A binding site spread across β-strands poses a mixed chemical problem. On this DUF3168 domain-containing protein, methionines, valines and a tyrosine lie among charged side chains, so a partner has to cover greasy surface without burying polar groups unpaired. Here a 70-residue minibinder was varied in rounds, each made on the best sequence so far, called the working design. All structures and outcomes were computed, and none came from a measurement of affinity.

Target sequence: MIDINAEAEKSLGDVKCKAVFQYPKNFNNLPIISYYTVTECGGFYADNGESIQDGHIQIDIWAEIPKECSDLAAEVNEVMTKDSWVREMSMDVPENDKKIYHKTMRFQKYFTL

Starting binder: GPESYEEAEELAKSFVRELAPDLAGHADEIVASMEGLPLEIFSEEQLRELARWKIAQFRQRLRLGRLLNQ

Here is the predicted structure of the unmutated complex.
């Protein structure tokens, strides 16, 4: 069983922003990103008996400036794509605090077990 | 926009059926993949855009599943 969260953390290692698991403890020091596994359909088997694990990760980005948020999303997309993740979704998420801009992204990758 | 999470889910399913009639039987599964998103605060247009993303994701998974099991 592949640790999908650990794989995402490794891929995000070059992003110039603090990355935390699941959810930030506070929003005092923006920008910040988070990552966590989301549940999707299970794995596949190839005819040769190999198992494939289907990993899905959600990455959330919070920033005080819209351009900063979008630039960080582009950086995340670049590092994840370099590590063979496929972007599945990217959406702006409304926040009650109008000084916080939030973007949610999802990525998928197949892992051979 | 929708008044509750349940209304948002039903609206998202209606968008899946509208945008991808061939996947109408999968609308529940496609919307279930939106888990973790605060659907009730999205506008109707954002829910429609999300449905487009999830339809595309679902089609790619079906295609890759067929390729892996040829």
């Amino acid at each position: 069983m592949i640790d999908i969260n650990a794989e995402a953390e490794k891929s995000l290692g070059d992003v110039k922003c603090k990355a935390v698991f699941q959810y930030p403890k506070n929003f005092n020091n923006l920008p910040i990103i988070s990552y966590y596994t989301v549940t999707e359909c299970g794995g596949f088997y190839a005819d040769n008996g190999e198992s494939i694990q289907d990993g899905h990760i959600q990455i959330d980005i919070w920033a005080e400036i819209p351009k900063e948020c979008s630039d960080l999303a582009a950086e995340v997309n670049e590092v994840m794509t370099k590590d063979s993740w496929v972007r599945e979704m990217s959406m702006d998420v409304p926040e009650n605090d109008k000084k916080i801009y939030h973007k949610t992204m999802r990525f998928q990758k197949y892992f051979t077990l | 926009g929708p008044e509750s999470y349940e209304e948002a889910e039903e609206l998202a399913k209606s968008f899946v059926r509208e945008l991808a009639p061939d996947l109408a039987g999968h609308a529940d599964e496609i919307v279930a993949s939106m888990e973790g998103l605060p659907l009730e605060i999205f506008s109707e247009e954002q829910l429609r855009e999300l449905a487009r993303w999830k339809i595309a994701q679902f089609r790619q998974r079906l295609r890759l599943g067929r390729l892996l099991n040829q």

Round 1 made the mutation Q60R in the binder's third helix, and what it did was boost predicted binding greatly. The starting binder could not be placed reliably on the target, whereas Arg60 lay against target Val86 and formed a salt bridge with target Glu88. Arginine's long stem and charged tip plausibly suited these greasy and acidic neighbours. This became the working design.

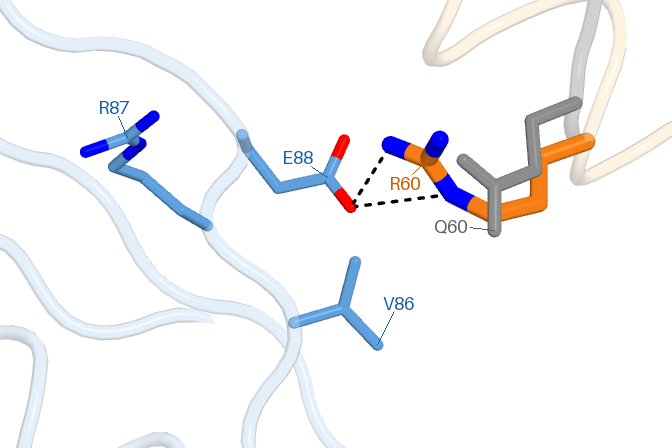
Q60R beside target Val86, Arg87 and Glu88, with the old side chain gray, the new one orange and target residues blue. Only one of the repeated predictions is pictured each time, with dashes for its possible hydrogen bonds; only those that persist from model to model count as bonds in the text.

In round 2, a binder with E49P in helix 3 and Q70R at the C-terminus was a far weaker predicted hit than the working design. Glu49 had rested on target Met91 and Gln70 had grazed target Asp47, but now no dependable pose emerged. Proline may have disrupted the helix, although neither mutation was tested alone.

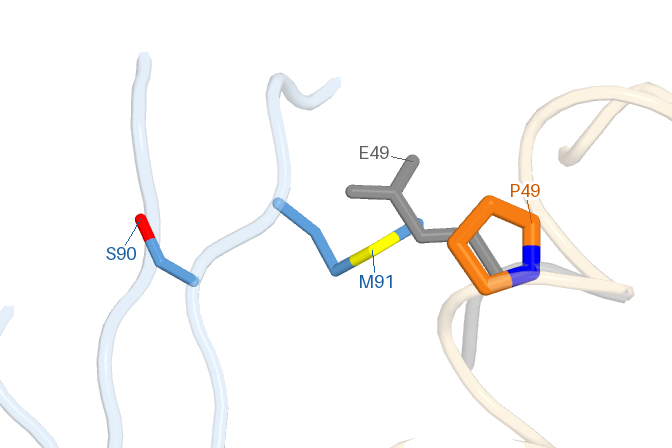
E49P near target Ser90 and Met91.

Round 3 tried L64D, which made the modelled interaction far weaker relative to the working design. Leu64, in helix 3, had leaned on target Tyr110, and the variant had no clear placement. A short, charged side chain is probably a poor partner for that aromatic ring.

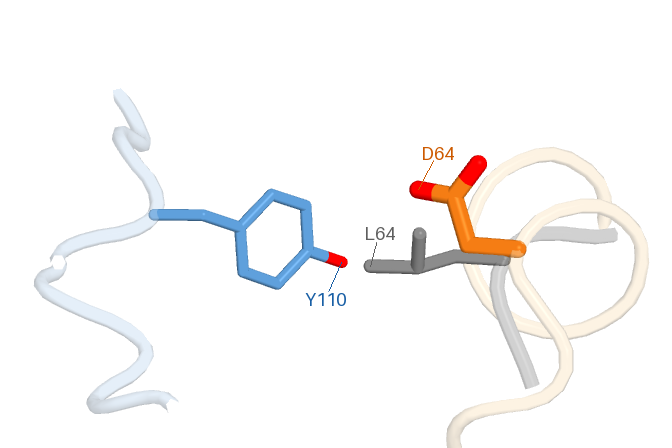
L64D near target Tyr110.

In round 4, G36S with L37K was likely a large setback. In the binder loop before helix 3, Gly36 had brushed target Arg106, while Leu37 had covered target Met89 and Arg106. The variant could not be positioned reliably. Lysine beside arginine suggests repulsion, but losing the flexible glycine could also have mattered.

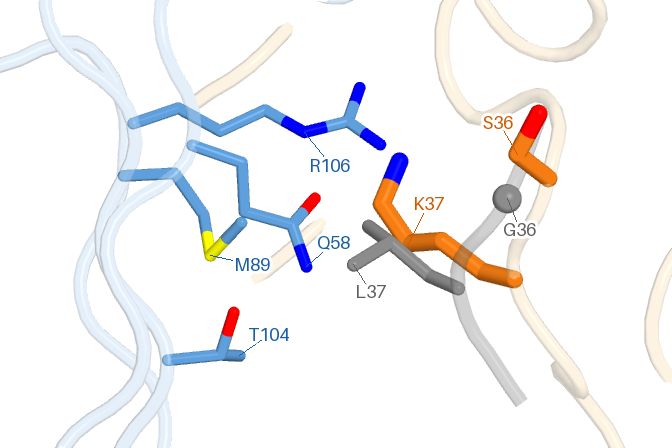
G36S and L37K with target Gln58, Met89, Thr104 and Arg106.

The L50M variant of round 5 was predicted to engage the target far less strongly than the working design did. Leu50, in helix 3, had nestled against target Met89 and Met91, and with methionine the pose became uncertain. Both residues are hydrophobic, so leucine's branched shape seemed to count.

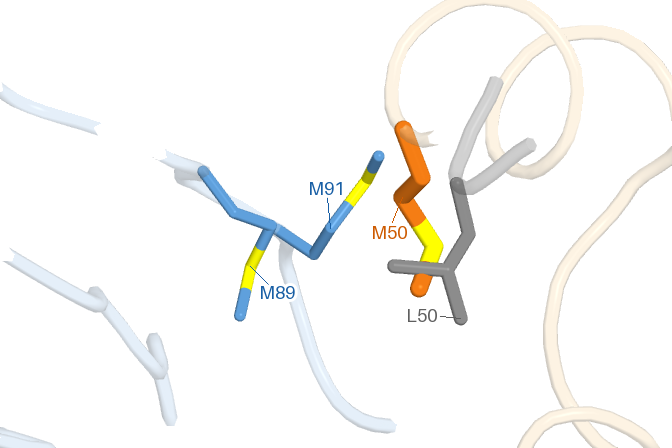
L50M with target Met89 and Met91.

When the binder acquired E29R in round 6, the complex was expected to be far less stable. Glu29, in helix 2, had made no consistent contact with the target, so the contacts do not explain why the variant lacked a reliable pose. The working design still carried only Q60R.

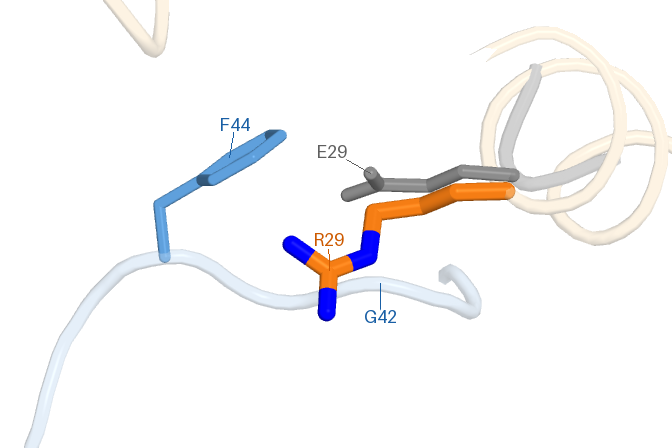
E29R near target Gly42 and Phe44.

Round 7 paired W53Q with Q57N in helix 3, and their effect was to raise predicted binding greatly. Trp53 had covered target Glu88 and Met89, while Gln53 kept the Met89 contact and hydrogen-bonded to the backbone of target Ser90. Position 57 stayed against target Glu88 and moved its hydrogen bond there from target Glu40.

Binder Lys54 also gained contact with target Met89, though Glu49 left target Met91 and Arg60 lost its salt bridge. Better polar pairing along the strand may have outweighed those losses. Both mutations were carried forward.

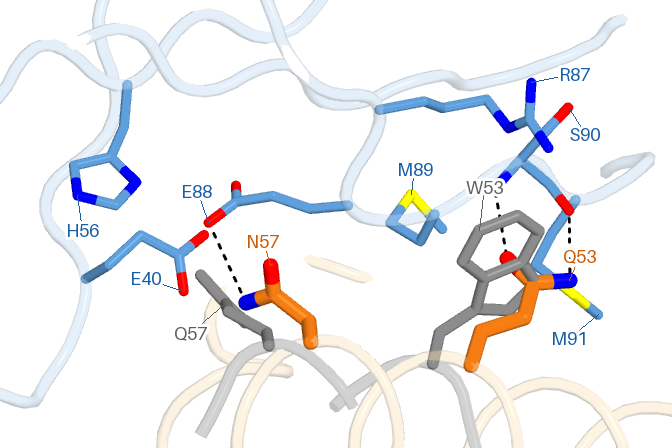
W53Q and Q57N with target Glu40, Glu88, Met89 and Ser90.

In round 8, a binder with N57H was a predicted hit comparable to the working design. His57 touched target Glu88 and Gln108 but lacked asparagine's hydrogen bond. Nearby gains and losses apparently cancelled: binder Lys54, for example, traded target Met89 for a salt bridge with Glu88. Asn57 was retained.

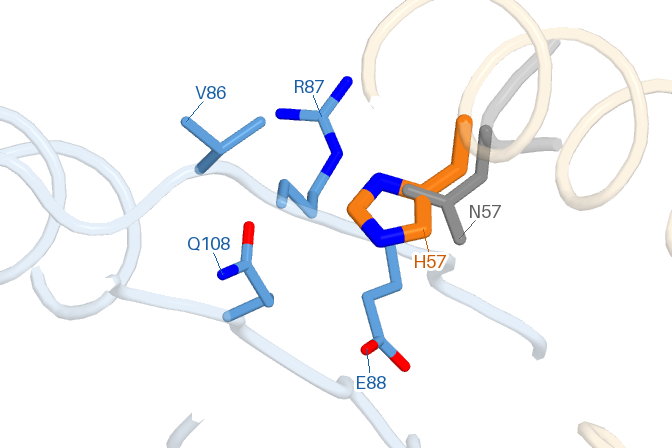
N57H with target Val86, Arg87, Glu88 and Gln108.

Round 9 combined L50K and Q53G, which made the computed interaction far weaker than the working design's. No trustworthy pose remained. Lysine would bring charge to target Met89 and Met91, while glycine would remove the side chain that reached target Ser90 and might loosen the helix. Either could have been responsible.

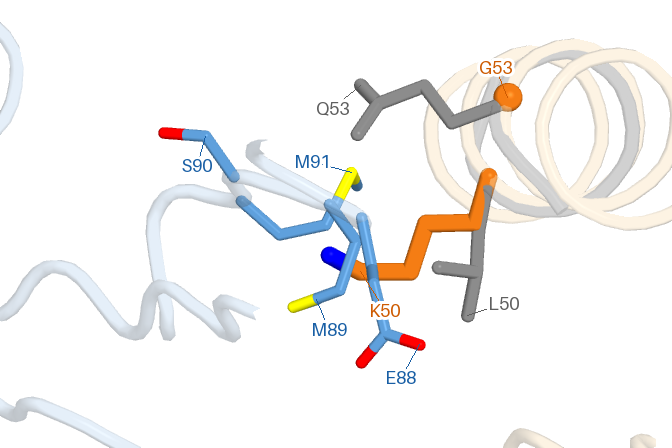
L50K and Q53G with target Glu88, Met89, Ser90 and Met91.

In round 10, I41M with L50W was likely a major step backward. Binder loop residue Ile41 had sat against target Pro94, and Leu50 against the two target methionines, but the variant found no convincing placement. Tryptophan may have been too bulky, though its effect was not isolated.

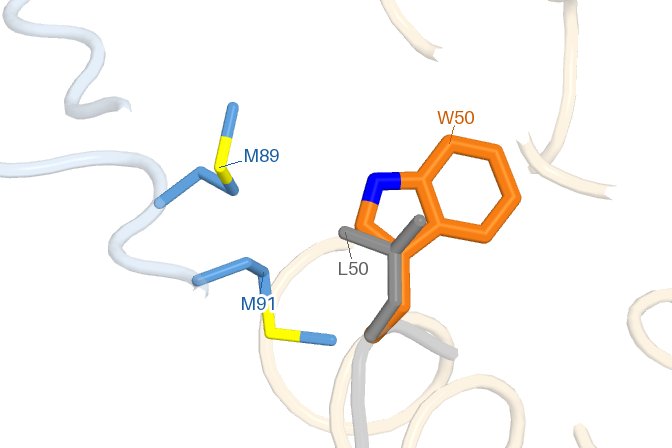
L50W with target Met89 and Met91.

Round 11 revisited L64D, and this variant was predicted to engage the target far less strongly than the working design. Leu64 now only skimmed target Tyr110, yet aspartate again left the pose unresolved. The cost may have come from introducing charge, or from aspartate's low tendency to form helices.

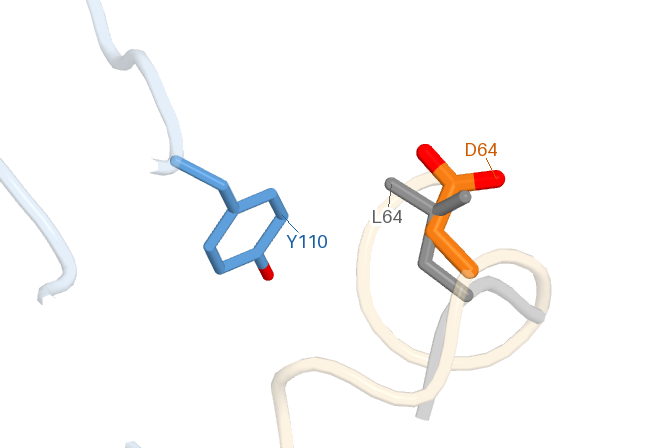
L64D beside target Tyr110.

Once the binder acquired L68N in round 12, the complex was expected to be much less stable. Leu68, late in helix 3, had lightly touched target Asp47 and Ile52. Asn68 held no lasting contact, and the binder shifted on the target, suggesting that even a peripheral leucine helped set its position.

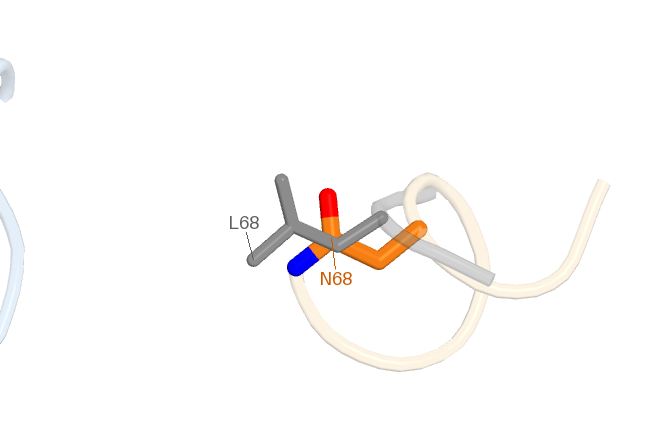
The binder around L68N.

What Q53F did in round 13 was reduce predicted binding sharply. Phe53 lay against target Met89 and Met91 but could not hydrogen-bond to Ser90. Binder Lys54 left target Met89, while Glu49 regained target Met91 and Arg60 its salt bridge, much as with Trp53. The backbone bond therefore appeared more valuable than aromatic bulk, and Gln53 stayed.

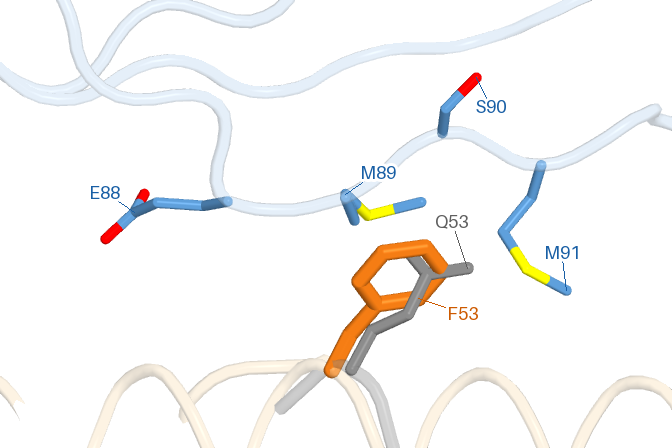
Q53F with target Glu88, Met89, Ser90 and Met91.

In round 14, a binder with L68R was a weaker predicted hit than the working design. Arg68 still grazed target Asp47, without forming a salt bridge, and lost target Ile52. A new hydrogen bond from binder Arg61 to target Tyr110 apparently did not compensate, consistent with a hydrophobic preference at position 68.

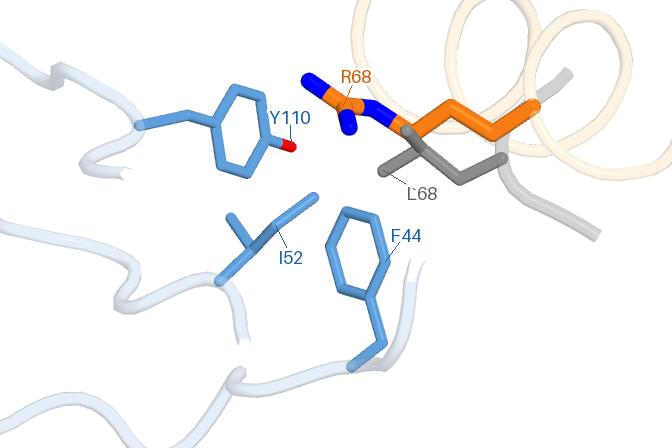
L68R with target Phe44, Ile52 and Tyr110.

Round 15 tried L64V, which made the modelled interaction stronger relative to the working design. Where leucine had only brushed target Tyr110, Val64 settled against it. The smaller hydrophobic group presumably fitted the ring better, without the charge that aspartate had brought. Val64 joined the working design.

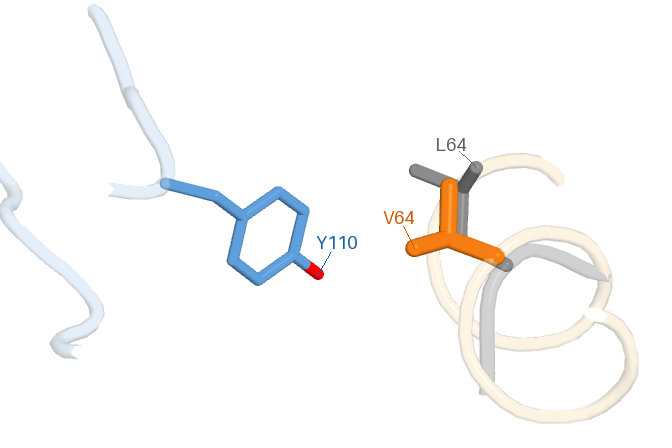
L64V beside target Tyr110.

In round 16, L37F with L50M was likely a large setback. Phe37 kept leucine's partners and added target Gln58 and Thr104, and binder Arg60 regained its salt bridge. However, Met50 lost target Met89, and binder Phe42 lost target Val93. L50M had fared badly alone on an earlier design, making it a suspect, but L37F was never tested separately.

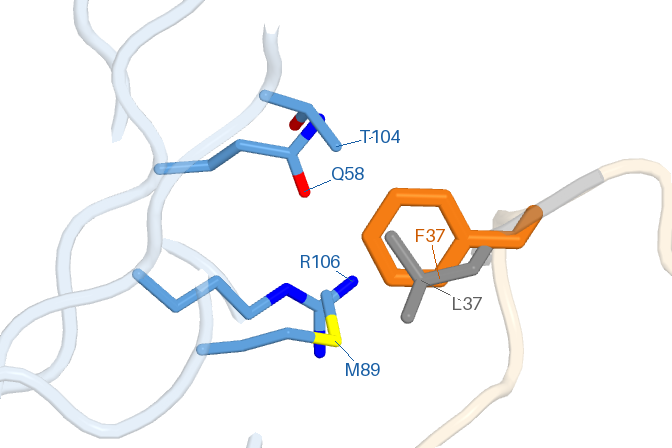
L37F with target Gln58, Met89, Thr104 and Arg106.

Round 17 returned to E29R, and this variant was predicted to engage the target about as strongly as the working design. Glu29 had just reached target Cys41, whereas Arg29 hydrogen-bonded to the backbone of target Gly42 and lay against Gly42 and Phe44. Binder Phe58 and Leu62 also met Phe44, but the extra contacts brought no clear gain, so Glu29 stayed. The contrast with round 6 suggests that a mutation's effect depends on the surrounding sequence.

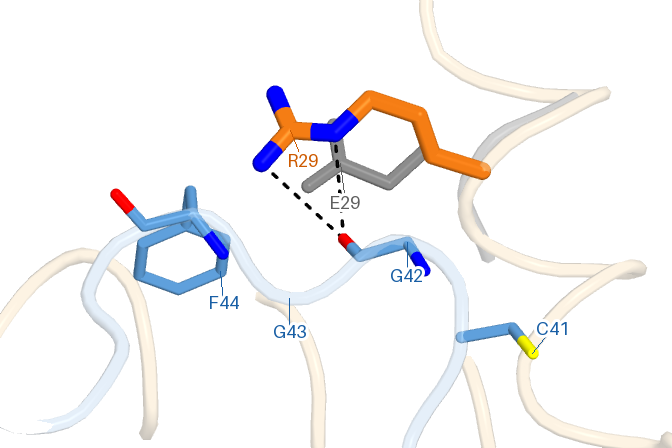
E29R with target Cys41, Gly42, Gly43 and Phe44.

The best design overall carried W53Q, Q57N, Q60R and L64V. It ranked far above the start and had a confidently predicted interface.

Final binder: GPESYEEAEELAKSFVRELAPDLAGHADEIVASMEGLPLEIFSEEQLRELARQKIANFRRRLRVGRLLNQ

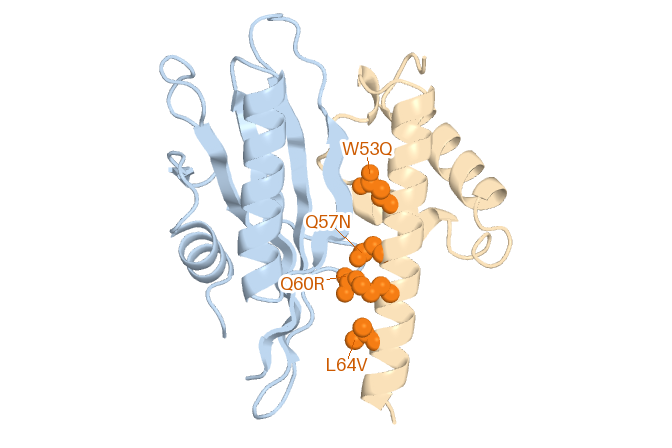
The final complex, with the target pale blue, the binder pale orange and side chains that differ from the start as orange spheres.

The predictions favored a binder with closely fitted hydrophobic side chains: Leu50 on target Met89 and Met91, Val64 on target Tyr110, and Leu68 at the margin. In the binder loop, Leu37 covered target Met89 and Arg106, while Ile41 and Phe42 met target Pro94, though none of these was varied alone.

Around them, the predictions favored polar groups with specific partners. Binder Gln53 bonded to the target's Ser90 backbone, and Asn57 to target Glu88, with histidine about as good at 57. Arg60 lay on target Val86 and bonded to Gln108, its earlier salt bridge apparently dispensable. Binder Lys54 and Arg61 paired with target Glu40 and Asp54, respectively.

The changes to avoid, by these predictions, were replacing Leu50, even with methionine, and placing an aromatic ring at binder position 53, aspartate at 64, or a polar or charged residue at 68. Fit appeared to matter more than simply adding contacts.